Designing a minibinder against a bacterial polyketide cyclase family protein

The target was a bacterial protein of the polyketide cyclase / dehydrase and lipid transport family, or possibly one domain of it.

Target sequence: MNTLTVNTVIINLPRKEVYKFATNMENFKLWFPEVIEIKSDNSLEHGIVGKRYMETVKIPLRGESKISLDVVKAEENIVFITEGNFSPLLPRMIMKFSEESSNTTTLTWSMQSRNTNLIFKSLFLPIFKKIIITRAKVGILNLKRILEN

Starting minibinder, 67 residues: LKFPDGETIKEIIKSARKLAREGDPDAFIALKELVKRAKTIEELEKVLAFLMIVFFGDPEELEEELQ

A model of the two together, with the target as the first chain:
Amino acid sequence: MNTLTVNTVIINLPRKEVYKFATNMENFKLWFPEVIEIKSDNSLEHGIVGKRYMETVKIPLRGESKISLDVVKAEENIVFITEGNFSPLLPRMIMKFSEESSNTTTLTWSMQSRNTNLIFKSLFLPIFKKIIITRAKVGILNLKRILEN
Amino acid sequence: LKFPDGETIKEIIKSARKLAREGDPDAFIALKELVKRAKTIEELEKVLAFLMIVFFGDPEELEEELQ
Repeated sequence: MNTLTVNTVIINLPRKEVYKFATNMENFKLWFPEVIEIKSDNSLEHGIVGKRYMETVKIPLRGESKISLDVVKAEENIVFITEGNFSPLLPRMIMKFSEESSNTTTLTWSMQSRNTNLIFKSLFLPIFKKIIITRAKVGILNLKRILEN
Repeated sequence: LKFPDGETIKEIIKSARKLAREGDPDAFIALKELVKRAKTIEELEKVLAFLMIVFFGDPEELEEELQ
């Protein structure tokens, strides 16, 4: 695994509510930059392992691309992990939720790449890391703003 | 060092593609230097787009982008 970014934010909302909103990945387009559309791709409920989404993103010079996104870990109100099939990045998103106080949540949101290929690590990873660091920082602040208003 | 102009990038990409197809482990030295020189988000996205086309794109699409 290659860590791209880690961001921590304090959200003035109960953990259960933060978890419910963040793990409904159809909401992802509301807070993460460059997501055009994301829809459920099977009939499972949000926040359940095996739930699948189809995400549409804009790729520079190539237009729109569709990415399959799978929930691979979900412990209610504690941790939520998804994995995407976007080559060559092969992204993994990890959200960890902790109770700072009864009405305040600490969210740690990290992005990883599952691609261990040496060419990817030498050429692509440095670029993806720089781009994702910027987007993730904007995204987590958008998430905080949306949840607190 | 400055980030190269579009024509220089196209020549770098053409050379790197040829060497990569030959399986030479030094094939990406020029691409690696190009990646190192990219500083702004705009430059990074441009380099990323070319790398994506070279490694995962259609050969015909690559020829169009290198025009």

The site on the target centered on a hydrophobic helical surface formed by I119, L123, F124, I127, F128 and I131. Beside it lay the polar K130, T134 and R135, and two strand and loop segments, I59 to R62 and F86 to P88. The starting binder met this site mainly through helix 3, with help from helices 2 and 4.

All structures were computed, and each binding outcome was predicted from them rather than measured. At each step, mutations were made in the template, meaning the best design so far, and judged against it.

1. The L44Y/E45Q/V47S variant was predicted to bind more weakly than the template. On binder helix 3, Y44 touched the same target residues as the leucine had. Q45 traded a salt bridge to target R135 and contact with P60 for packing against I131, while S47 only grazed target I127. Lost charge pairing and thinner hydrophobic cover were both plausible costs.

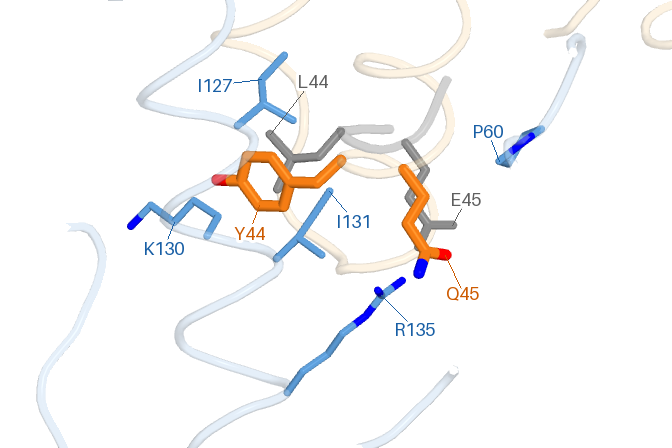
L44Y/E45Q near target P60, I127, K130, I131 and R135, with old side chains in gray, new ones in orange and target residues in blue. These views use one predicted model apiece and draw its polar contacts as dashes; a bond that most other predictions lack is treated as absent in the text.

2. Given L44A, binding was expected to improve. The alanine still touched target I127 and I131 but no longer reached K130. Binder V35 gained a backbone hydrogen bond to target K130 and contact with P126, and binder I41 reached target T134. The shorter side chain probably let its neighbors settle closer. This design became the template.

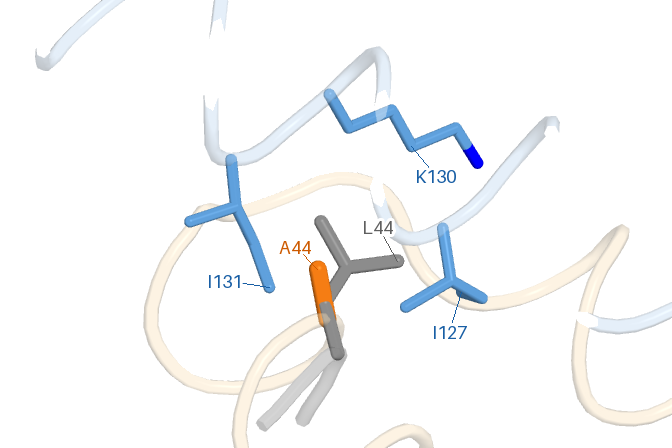
L44A beside target I127, K130 and I131.

3. A44F was expected to weaken the complex. The ring restored contact with target K130, but binder V35 and A38 lost their backbone hydrogen bonds to that lysine. Despite new contacts elsewhere, bulk at position 44 seemed to obstruct a better fit.

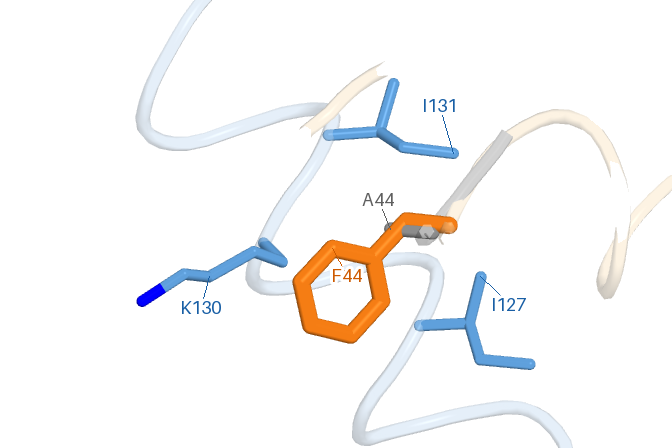
A44F beside target I127, K130 and I131.

4. The K46L/M52F/F55Y variant was predicted to bind more strongly than the template. Binder F52 kept the methionine's contacts with target P88 and F124 and added I59, R62 and F86, as a broad ring can. Y55 retained the phenylalanine's partners, position 46 stayed off the interface, and binder G57 gained a backbone hydrogen bond to target R62. No single mutation could be credited, and all three were carried forward.

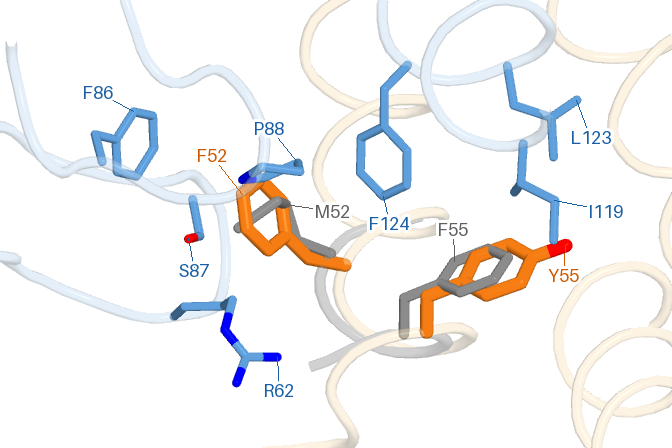
M52F/F55Y among target R62, F86, P88, I119, L123 and F124.

5. Given K36W/L48H/P59E, binding was expected to diminish greatly. Binder L48 had nestled among target F124, I127, F128 and I131, whereas histidine held only the two phenylalanines. W36 merely brushed target K130, and E59 lost the proline's contact with target R62. A polar group in the hydrophobic center was a likely cause, though it was not tested alone.

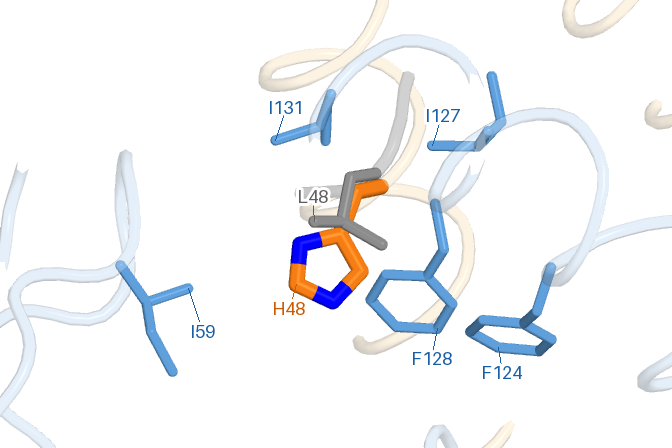
L48H among target I59, F124, I127, F128 and I131.

6. F52L was expected to leave the strength of the complex about unchanged. Leucine kept target I59, P88 and F124 but released R62 and F86, while binder I53 picked up target R62. An aromatic ring therefore appeared dispensable here. The template kept F52.

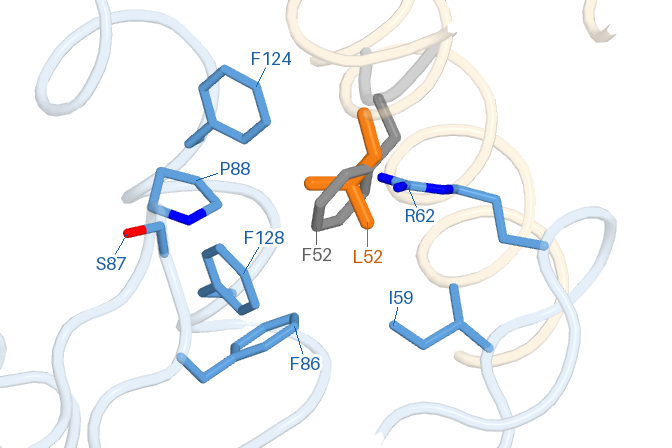
F52L among target I59, R62, F86, P88 and F124.

7. The L48R/L51F/Y55I variant was predicted to bind far more weakly than the template. The original helix 3 residues had covered the target's hydrophobic surface from I119 to I131. The variant could not be placed reliably, so its contacts were unknown. Burying an arginine's charge there would plausibly be costly, although the two changes of shape may also have mattered.

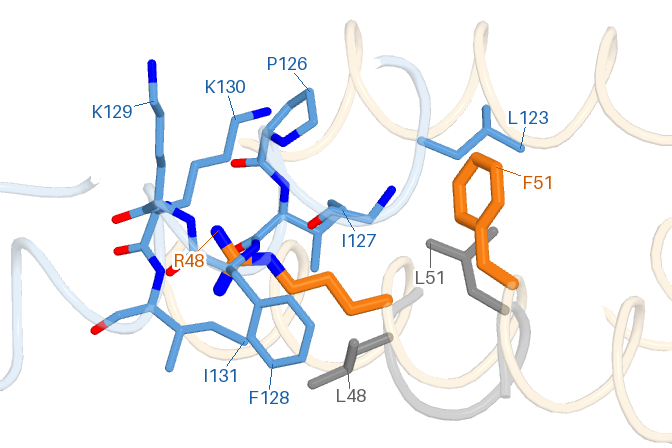
L48R/L51F, laid onto the earlier design's pose, near target L123, F124, I127, F128 and I131.

8. Given A20V/I41Q/F56E, binding was expected to improve greatly. On binder helix 3, I41 had rested against target I131 and T134. Glutamine still lay against T134 and added hydrogen bonds to it and to the backbone of K130, suiting this polar edge. V20, in helix 1, made no lasting target contact, and E56 gave up target P88 and F124 for a glancing touch on R62. All three mutations entered the template.

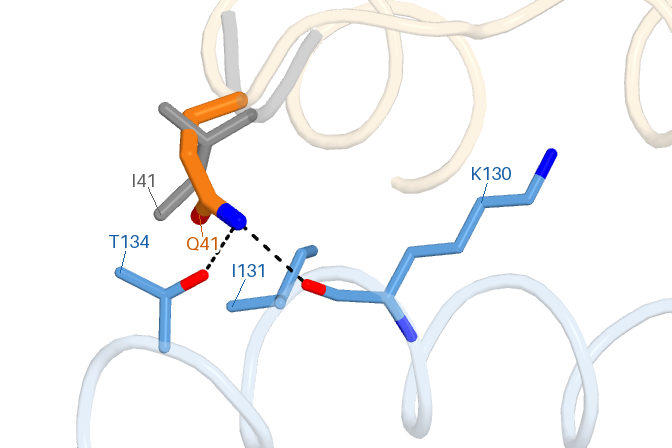
I41Q beside target K130, I131 and T134.

9. The reversion Q41I was expected to weaken the complex severely. Isoleucine lay against target I131 and T134 again, but its side chain could form neither hydrogen bond. This isolated binder Q41 as an important contributor, probably through its amide.

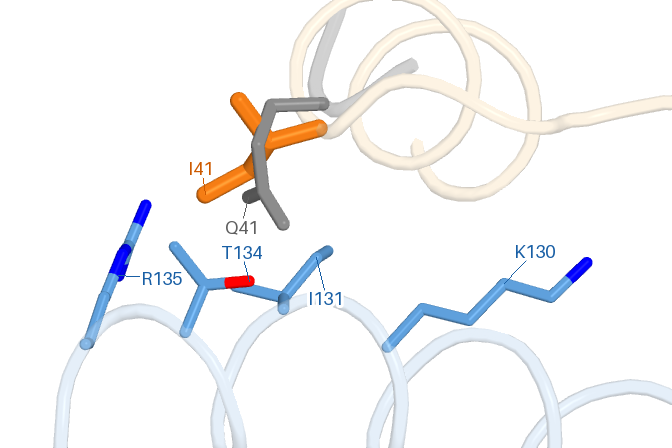
Q41I beside target K130, I131, T134 and R135.

10. The A38W variant was predicted to bind much more weakly than the template. A38, in the binder loop between helices 2 and 3, had made a backbone hydrogen bond to target K130. With tryptophan, no dependable arrangement of the complex emerged. The loop may have approached too closely to accommodate so large a ring.

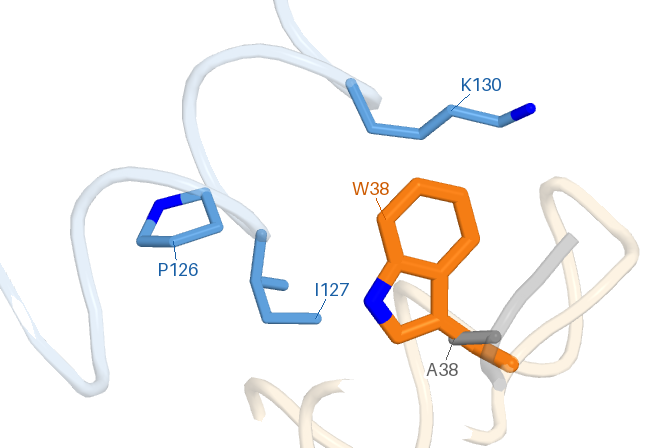
A38W near target P126, I127 and K130.

11. Given A38P/Q41I/F52Y, binding was expected to fall sharply. Binder P38 preserved the backbone bond to target K130, but I41 lacked the glutamine's hydrogen bonds, and Y52 retained only target I59 and P88. Q41I had been very costly alone, so the effects of the other two remained uncertain.

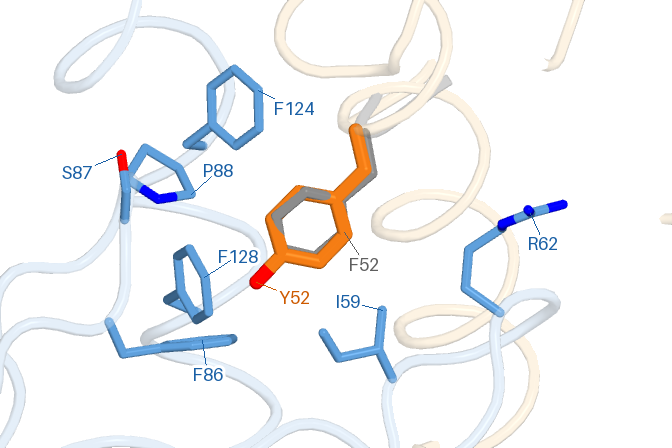
F52Y among target I59, R62, F86, P88 and F124.

12. L31N/Q41E/Y55L was expected to weaken the complex greatly. Binder L31 and Y55 had both leaned on target L123, and the variant's placement was too uncertain to assign new contacts. Asparagine is poorly suited to hydrophobic packing, and a charged glutamate cannot donate a hydrogen bond as glutamine can. Either change, or the loss of the ring at 55, could have contributed.

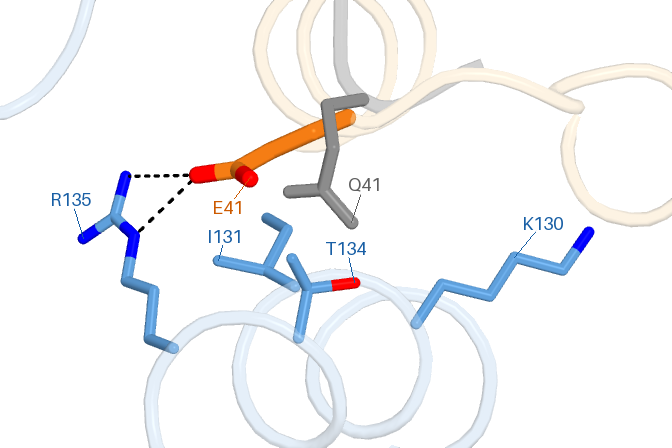
Q41E beside target K130, I131, T134 and R135.

13. The Q41Y/F52W/E65M variant was predicted to bind far more weakly than the template. Binder Y41 formed a hydrogen bond to target R135 in place of those to K130 and T134. W52 lost target F124, while M65, in helix 4, still touched target L61. Binder V35 also lost its backbone bond to target K130, so the new bond apparently did not offset the losses.

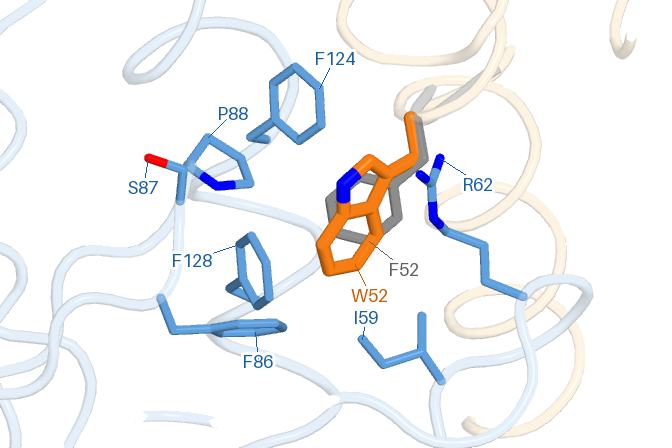
F52W among target I59, R62, F86, P88 and F124.

14. Given I53L/Y55F/E61R, binding was expected to diminish. Binder L53 only skimmed target L61, and F55 kept the tyrosine's partners. R61, in binder helix 4, brought a positive charge close to target R62, making repulsion a reasonable but unproven explanation.

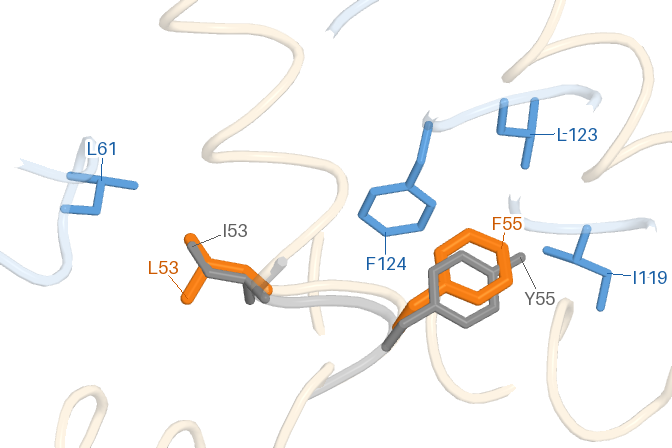
I53L/Y55F near target L61, I119, L123 and F124.

15. Q41H was expected to weaken the complex. Histidine sat against target I131 and T134 without reproducing either of the glutamine's hydrogen bonds. Polarity alone thus seemed insufficient, and the amide's reach and geometry probably mattered.

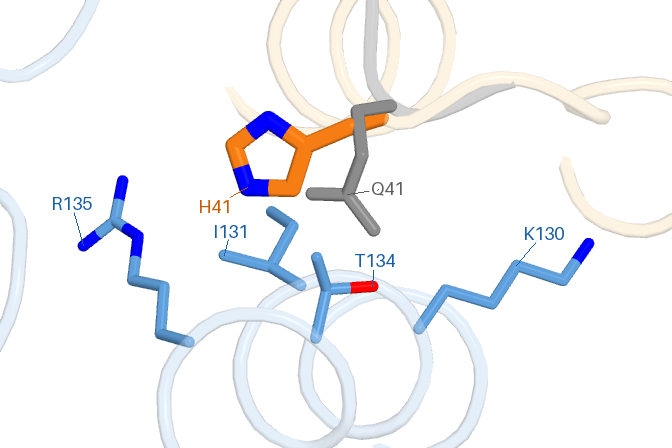
Q41H beside target K130, I131, T134 and R135.

16. The F28V/V35H/A44F variant was predicted to bind much more weakly than the template. On binder helix 2, F28 had touched target L123, and V35 had covered L123, P126 and I127. No trustworthy bound structure was obtained for the variant. A44F had already been unfavorable alone, and a smaller residue at 28 or a polar one at 35 may have added to the damage.

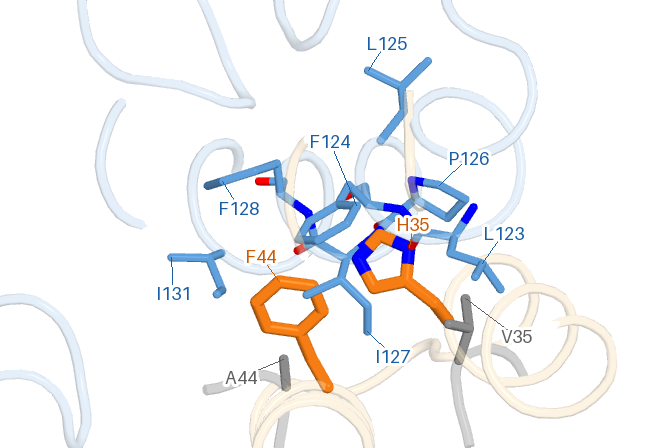
V35H/A44F, laid onto the earlier design's pose, near target L123, P126, I127 and I131.

17. Given A38S/E45L/F52I, binding was expected to drop steeply. The binder shifted, and none of the three new residues held a stable contact. Gone were the bond from position 38 to target K130, the salt bridge to target R135 and the packing around target P88. The contacts did not reveal which mutation caused the shift.

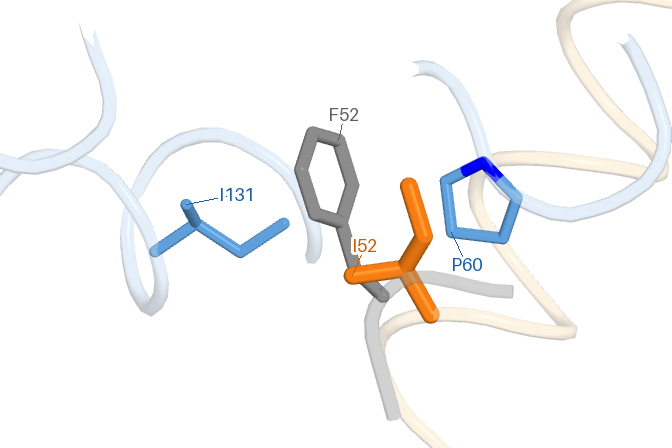
F52I, with the old binder laid onto the new pose, shown with target P60 and I131.

The best design was the one from step 8. It carried A20V/I41Q/L44A/K46L/M52F/F55Y/F56E, had a confidently modeled interface, and was predicted to bind far more strongly than the starting binder.

Final sequence: LKFPDGETIKEIIKSARKLVREGDPDAFIALKELVKRAKTQEEAELVLAFLFIVYEGDPEELEEELQ

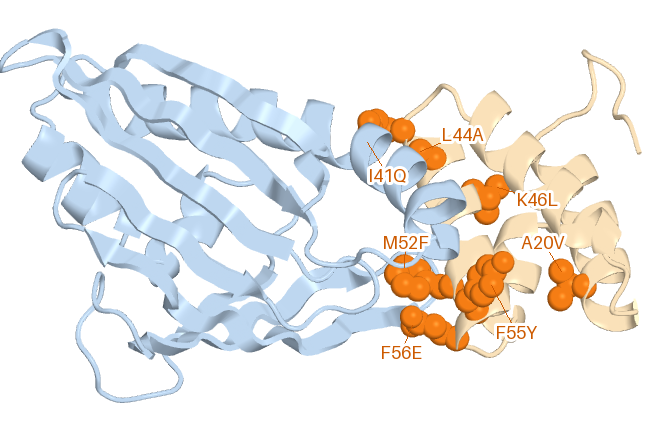
The whole final complex, with the target in pale blue, the binder in pale orange and side chains that differ from the start as orange spheres.

Against this target, the predictions favored a hydrophobic binder face with well-placed polar groups at its edge. Binder V47, L48, L51 and Y55 on helix 3, with F28, L31 and V35 on helix 2, covered the target's hydrophobic helical surface. Position 52 reached toward target P88 and was served about equally by phenylalanine or leucine. The clearest preferences were glutamine at 41, hydrogen bonding to target T134 and the K130 backbone, and small residues at 38 and 44, where alanine apparently left room for backbone bonds to K130. The favored designs also kept binder E45, the salt bridge partner of target R135.

The predictions argued against bulky rings at binder positions 38 and 44 and against replacing Q41. On the less certain evidence of combined mutations, they also disfavored polar or charged residues in the hydrophobic face, especially at 48, loss of the acid at 45, and a positive charge beside target R62.